Interviewer: The target is a bacterial DUF4325 domain-containing protein: MTFFALKEFGSVLTGREYGKTIYGTLAEKLVHPAGLDFEGVESMGSSFGDEIVIPIARDQGNKIVVRNANQVITSCLMDIAEENQISIEIELRH

The starting nanobody, numbered sequentially along its chain, is: QVQLQESGGGLVQAGGSLRLSCAASGNISTILWIGWYRQAPGKEREFVAAILKRGILIYADSVKGRFTISRDNAKNTVYLQMNSLKPEDTAVYYCASGGLKYWGQGTQVTVSS

Predicted complex (target, then binder):
Amino acid sequence: MTFFALKEFGSVLTGREYGKTIYGTLAEKLVHPAGLDFEGVESMGSSFGDEIVIPIARDQGNKIVVRNANQVITSCLMDIAEENQISIEIELRH
Amino acid sequence: QVQLQESGGGLVQAGGSLRLSCAASGNISTILWIGWYRQAPGKEREFVAAILKRGILIYADSVKGRFTISRDNAKNTVYLQMNSLKPEDTAVYYCASGGLKYWGQGTQVTVSS
């Protein structure tokens, strides 16, 4: 499984259009199954998260693994999961 | 407004079990998930498990296979069954919801070796 480090795009990740832009960049390099690494990310807006999490999960059976998410980000991910019928597996920092 | 109240914490030997309860009251129909977080001394609060409104269950990798989250809708109560407890599970356990707007007061779980 390949993990993409979101800290490369900032520590505060907000905005739907920014999410679409980042997804477009990642889509060229995606190898499924893919996961997201939130190390160094302090917060994420739901609109940004929608544009990243949903399309990746849809292309791999409505499932995605995330790691190093803090409590605020895990809360956002659970909102996305409920609203979009996605299974999210949360790996805590090791 | 939503109120959350935890219960069921205590002292247990390693390998033992405990069941935590989270009773929810107030305007609970709008809640997307109810979950558990824990905080050990000197550490950041971390995710443990959640049950989503539609019934999807989410677990942190450190507790998967040992902890089971469930719900009794008639009592508006979420349960965390904790089996095969380890000393590293020692923490204050918090019930949370509403995008982390609502928190209980916490219940202490102490696992002795």
């Amino acid at each position: 499984m390949t993990f993409f480090a979101l800290k490369e795009f900032g520590s505060v990740l907000t905005g739907r259009e920014y999410g679409k832009t980042i997804y477009g960049t990642l889509a060229e390099k995606l190898v499924h199954p893919a996961g997201l690494d939130f190390e160094g990310v302090e917060s994420m807006g739901s609109s940004f998260g929608d544009e990243i999490v949903i399309p990746i999960a849809r292309d791999q059976g409505n499932k995605i693994v995330v790691r190093n998410a803090n409590q605020v980000i895990t809360s956002c991910l659970m909102d996305i999961a409920e609203e979009n019928q996605i299974s999210i597996e949360i790996e805590l920092r090791h | 407004q939503v109120q959350l109240q935890e219960s069921g914490g205590g002292l247990v030997q390693a390998g033992g079990s405990l069941r935590l309860s989270c009773a929810a009251s107030g305007n609970i129909s709008t809640i997307l998930w109810i979950g558990w977080y824990r905080q050990a001394p000197g550490k950041e609060r971390e995710f443990v498990a959640a049950i989503l409104k539609r019934g999807i269950l989410i677990y942190a990798d450190s507790v998967k296979g040992r902890f089971t989250i469930s719900r009794d809708n008639a009592k508006n109560t979420v349960y965390l069954q904790m089996n095969s407890l380890k000393p590293e599970d020692t923490a204050v356990y918090y019930c949370a919801s509403g995008g982390l707007k609502y928190w209980g007061q916490g219940t202490q779980v102490t696992v002795s070796s």

Where do they meet?

Designer: On a target helix running through Q71, M78 and E82, plus the neighbouring loop and strand. Binder CDR1 and CDR2 meet the helix's acidic end, CDR3 its other end, and framework residues both helix and strand. Every structure and binding effect here is computed, not measured.

Interviewer: The first mutant swaps binder K53→R, in CDR2. What happens?

Designer: It ranks lower than the start, our incumbent. K53 lies against target E82 and hydrogen-bonds to it through the backbone. Arginine keeps that bond and trades the packing for a salt bridge, so the contacts don't readily explain the loss.

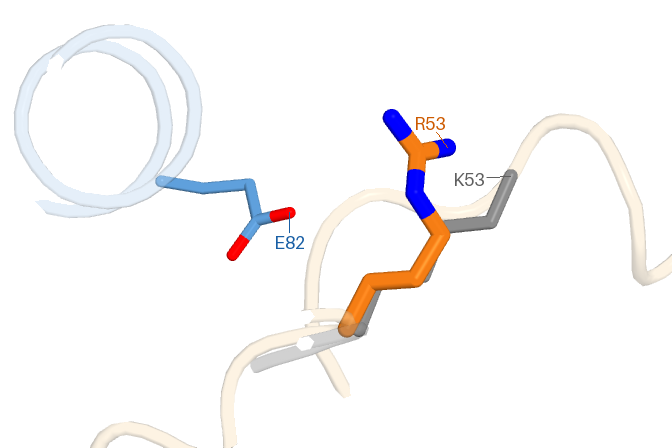
Binder K53→R beside target E82, with the old side chain gray, the new one orange and target residues blue. In every panel, a dashed line is a polar contact in that particular model; only those that persist from model to model count as bonds in the text.

Interviewer: And L52→S, next door?

Designer: Computed binding goes down sharply. L52 rests on target A81 and E82, whereas the serine mutant has no reliable placement. A small polar side chain probably cannot cover that stretch of helix.

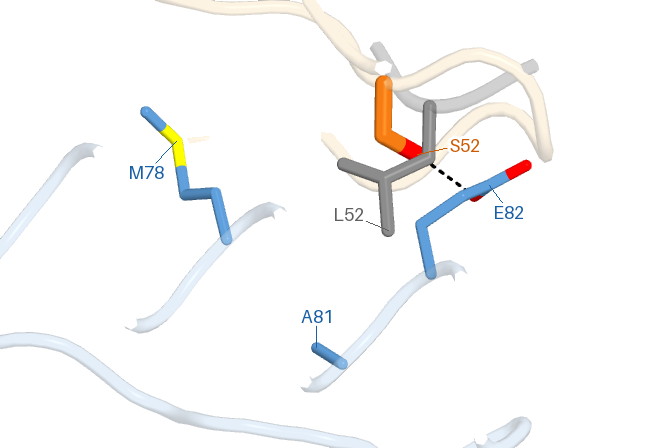
L52→S near target M78, A81 and E82.

Interviewer: What about R54→Y in CDR2 with L100→P in CDR3?

Designer: A large predicted loss. R54 touches target Q85 and holds E82 by a salt bridge and a backbone hydrogen bond; L100 lies on target Q71 and S75. The mutant's position is uncertain, and either swap could be responsible.

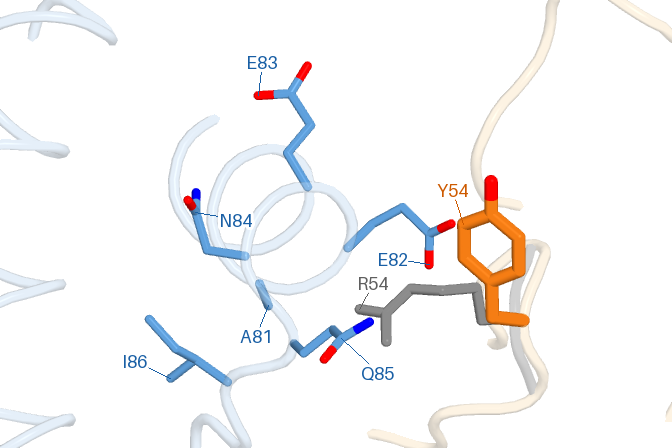
R54→Y, overlaid on the incumbent's pose, near target E82 and Q85.

Interviewer: A50→F, in CDR2?

Designer: It comes out far behind in the prediction, without a trustworthy pose. A50 sits against target M78, where there may be no room for an aromatic ring.

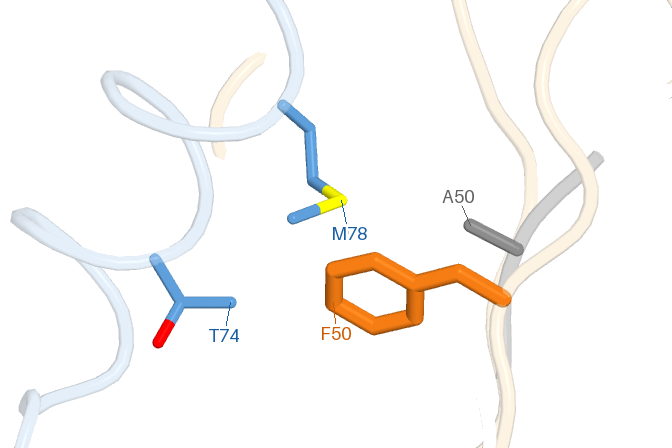
A50→F near target T74 and M78.

Interviewer: Suppose K53→R and L100→P are combined.

Designer: That ranks much lower, and the model cannot place it confidently. K53→R alone costs less, which implicates proline. It removes the leucine lying on target Q71 and S75 and may also distort CDR3.

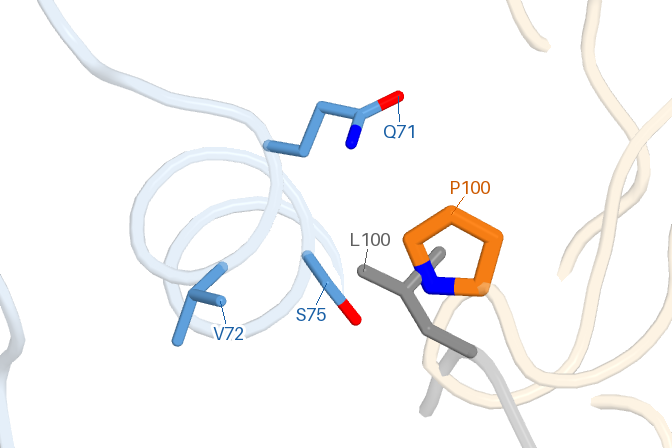
L100→P near target Q71, V72 and S75.

Interviewer: How does L32→F fare, in CDR1?

Designer: Computed binding drops steeply. L32 lies among target D79, E82 and E83, and phenylalanine yields no dependable pose. A rigid, uncharged ring seems a poor match for this acidic patch.

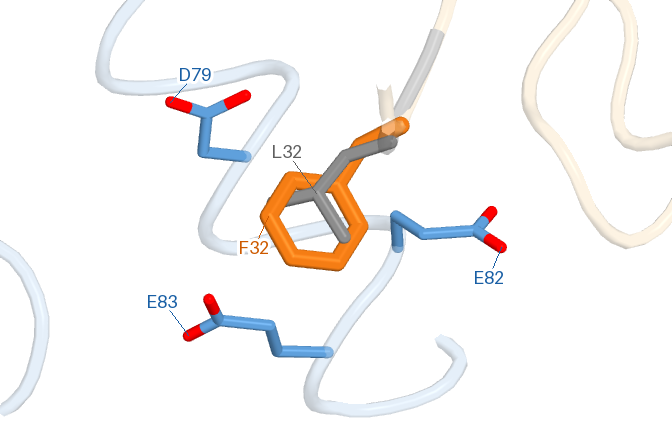
L32→F near target D79, E82 and E83.

Interviewer: L52→G together with L100→N?

Designer: The pair gives a predicted loss, with the binding geometry unresolved. It removes the leucines covering target A81 and E82 at one end of the helix and Q71 and S75 at the other. Their shares cannot be separated.

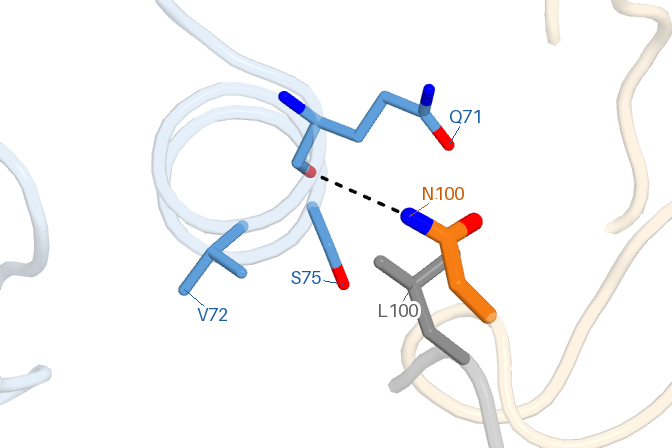
L100→N near target Q71, V72 and S75.

Interviewer: And L52→I with L100→T?

Designer: Far behind in the prediction, with no convincing placement. Both new side chains branch close to the backbone and may fit the helix less well than leucine, but neither is isolated here.

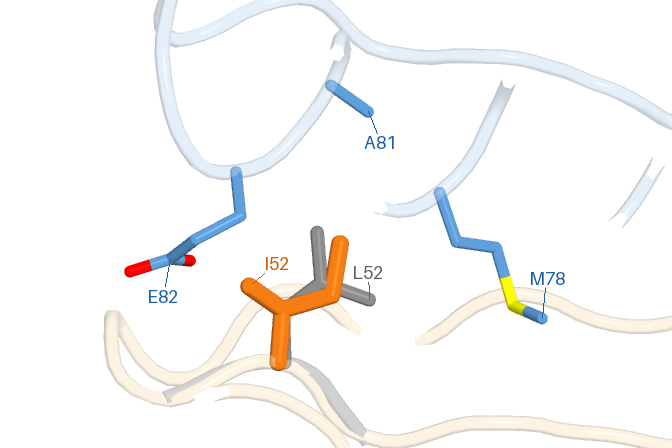
L52→I, overlaid on the incumbent's pose, near target M78, A81 and E82.

Interviewer: What of A50→L and I58→V, both in CDR2?

Designer: This mutant ranks much lower. Both original residues touch target M78, and I58 also reaches I90. Growing one while trimming the other could upset that hydrophobic fit, though no firm pose is available to show it.

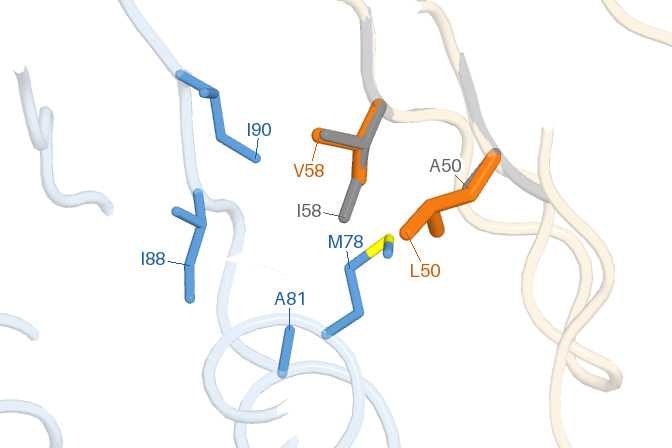
A50→L and I58→V, overlaid on the incumbent's pose, near target M78, I88 and I90.

Interviewer: R54→L on its own?

Designer: A heavy predicted loss, and the pose is in doubt. Leucine cannot replace arginine's salt bridge, and it would put a purely hydrophobic side chain beside target E82 and Q85.

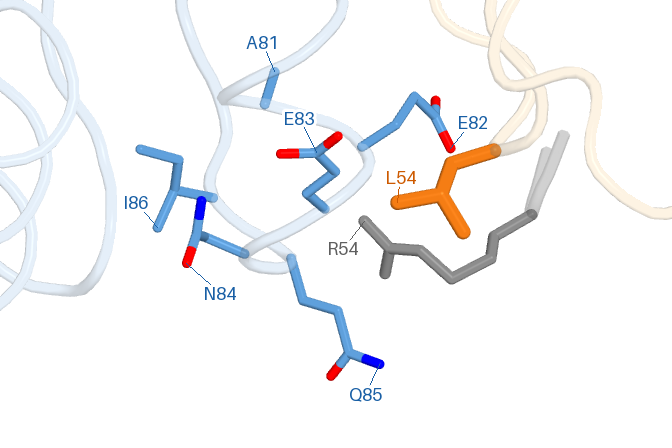
R54→L near target E82 and Q85.

Interviewer: And R54→S?

Designer: Computed binding goes up, making this the incumbent. Serine gives up the salt bridge and the packing on target E82 and Q85, but keeps the backbone bond and adds another hydrogen bond to E82. Elsewhere, binder Y37 gains contact with target M78. Given the leucine result, position 54 appears to need a well-placed polar group more than a charge.

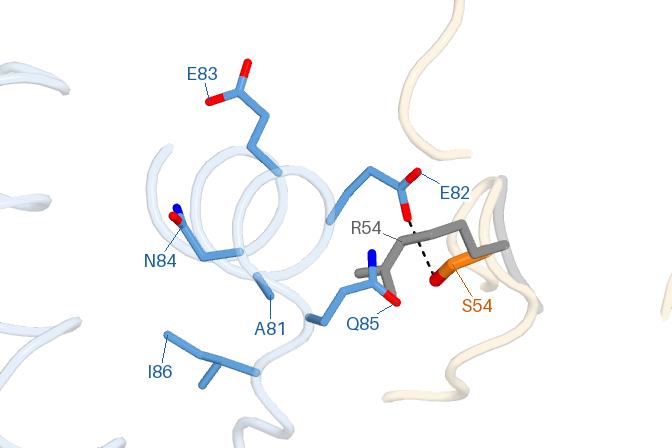
R54→S near target E82 and Q85.

Interviewer: With S54 carried forward, what does I56→S do in CDR2?

Designer: It falls well behind in the prediction. The incumbent's I56 leans on target Q85, while the mutant has no credible pose. Serine is probably too small and polar to supply that packing.

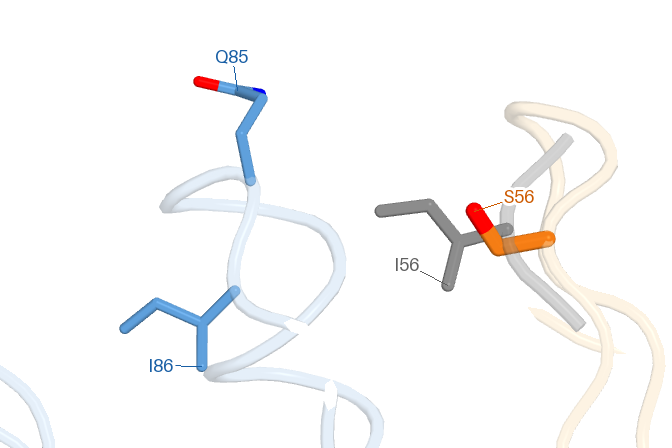
I56→S near target Q85 and I86.

Interviewer: How about K53→R in this background?

Designer: It ranks lower. Arginine forms a salt bridge with target E82, but lysine's packing and the backbone hydrogen bond both disappear. An added charge pair is no guarantee of a predicted gain.

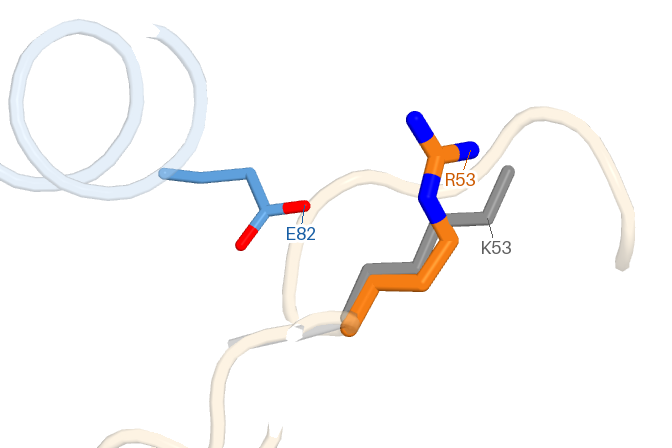
K53→R beside target E82.

Interviewer: L32→E with K53→N?

Designer: Computed binding goes down a long way, and placement is unreliable. The swaps bring a negative charge toward target D79, E82 and E83 while removing a positive one beside E82. Repulsion is plausible, though neither swap is tested alone.

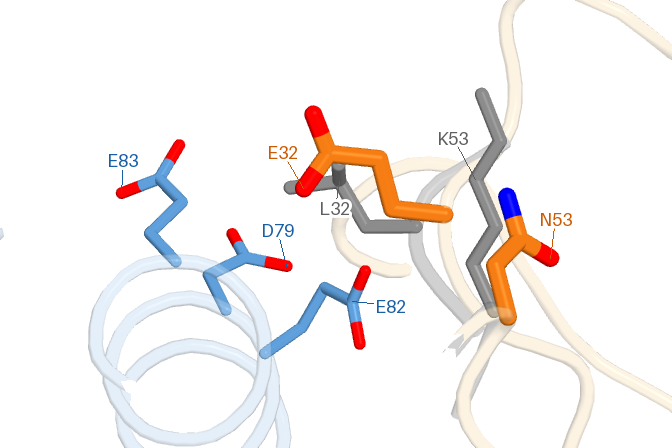
L32→E and K53→N, overlaid on the incumbent's pose, near target D79, E82 and E83.

Interviewer: L52→M?

Designer: A large predicted loss, with no settled pose. Methionine is hydrophobic too, so the fit against target A81 and E82 seems to depend on leucine's particular shape.

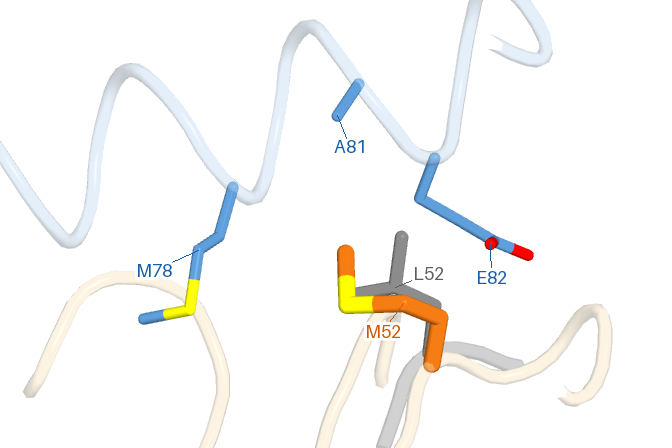
L52→M near target M78, A81 and E82.

Interviewer: A50→G paired with L52→F?

Designer: That ranks far lower and cannot be positioned with confidence. Glycine removes the methyl group touching target M78, and phenylalanine adds bulk over A81 and E82. Either change might spoil the fit.

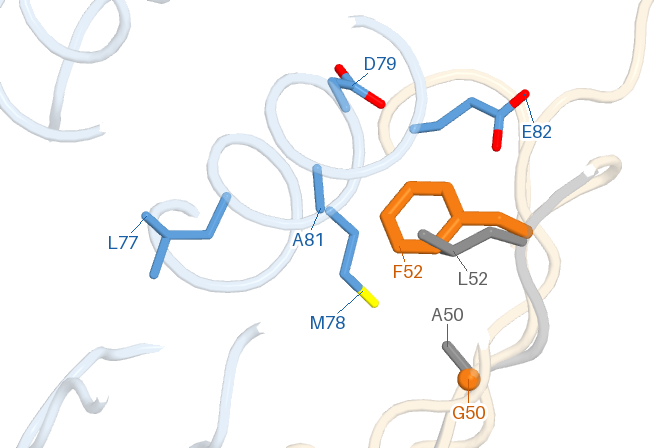
A50→G and L52→F, overlaid on the incumbent's pose, near target M78, A81 and E82.

Interviewer: L100→Q?

Designer: It finishes far behind in the prediction, with an uncertain pose. Target Q71 and S75 are polar, yet leucine's hydrophobic bulk apparently suits them better. That agrees with the paired mutants carrying proline, asparagine or threonine here.

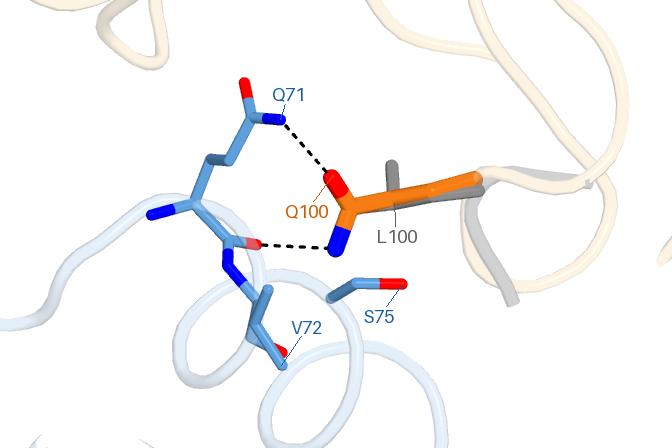
L100→Q near target Q71, V72 and S75.

Interviewer: And L32→R with K53→R?

Designer: A predicted gain, so both swaps enter the incumbent. R32 forms a salt bridge with target D79 and still lies against E82, though leucine's contact with E83 is gone. R53 keeps only the backbone bond to E82. Since K53→R alone ranks lower on the same incumbent, the gain points to R32, whose flexible, positive side chain complements the acidic patch. L32→R is untested without R53.

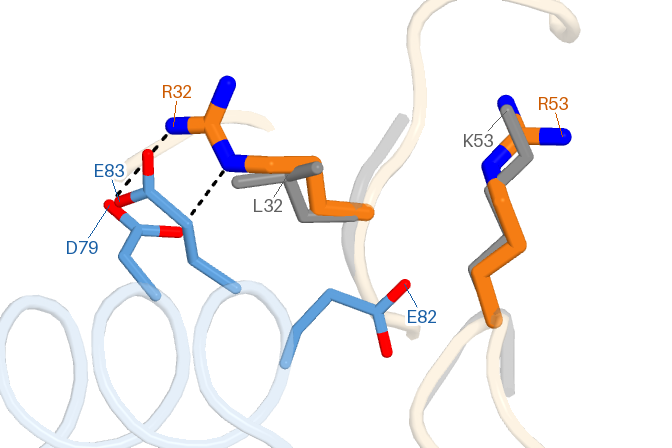
L32→R and K53→R near target D79, E82 and E83.

Interviewer: Which design is best overall?

Designer: The one carrying L32→R, K53→R and R54→S. It ranks far higher than the start, with moderate confidence in its predicted interface: QVQLQESGGGLVQAGGSLRLSCAASGNISTIRWIGWYRQAPGKEREFVAAILRSGILIYADSVKGRFTISRDNAKNTVYLQMNSLKPEDTAVYYCASGGLKYWGQGTQVTVSS

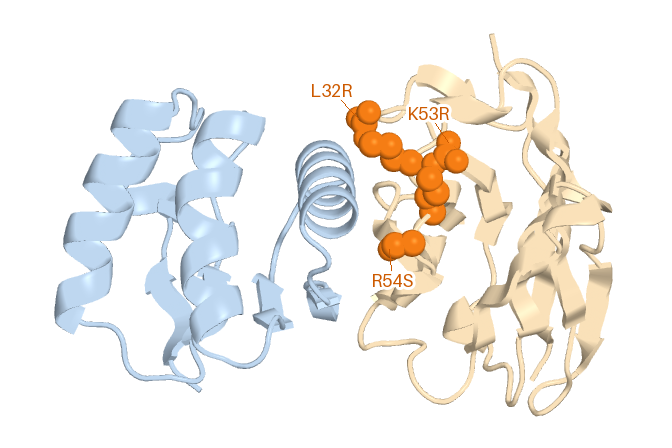
The final complex, target pale blue and binder pale orange, with side chains that differ from the start as orange spheres.

Interviewer: So what does this target want from a binder?

Designer: At the acidic end of the helix, the predictions favor arginine at binder position 32 to pair with target D79, and a small polar serine at 54 to hydrogen-bond with E82. Position 53 contributes through its backbone, and arginine there shows no benefit of its own.

They also favor closely fitting nonpolar side chains on the binder: a small A50 against target M78, L52 on A81 and E82, I56 on Q85, and L100 on Q71 and S75.

Binder W33, Y37 and F47 surround target M78, while Y59 and D61 make backbone bonds to target I90 and binder K64 pairs with target E89. These positions are never varied, so their preferences remain open.

The predictions argue against aromatic bulk at binder 32 or 50, leucine at 54, replacing L52, polar substitutes at 56 or 100, and probably added negative charge facing the acidic patch.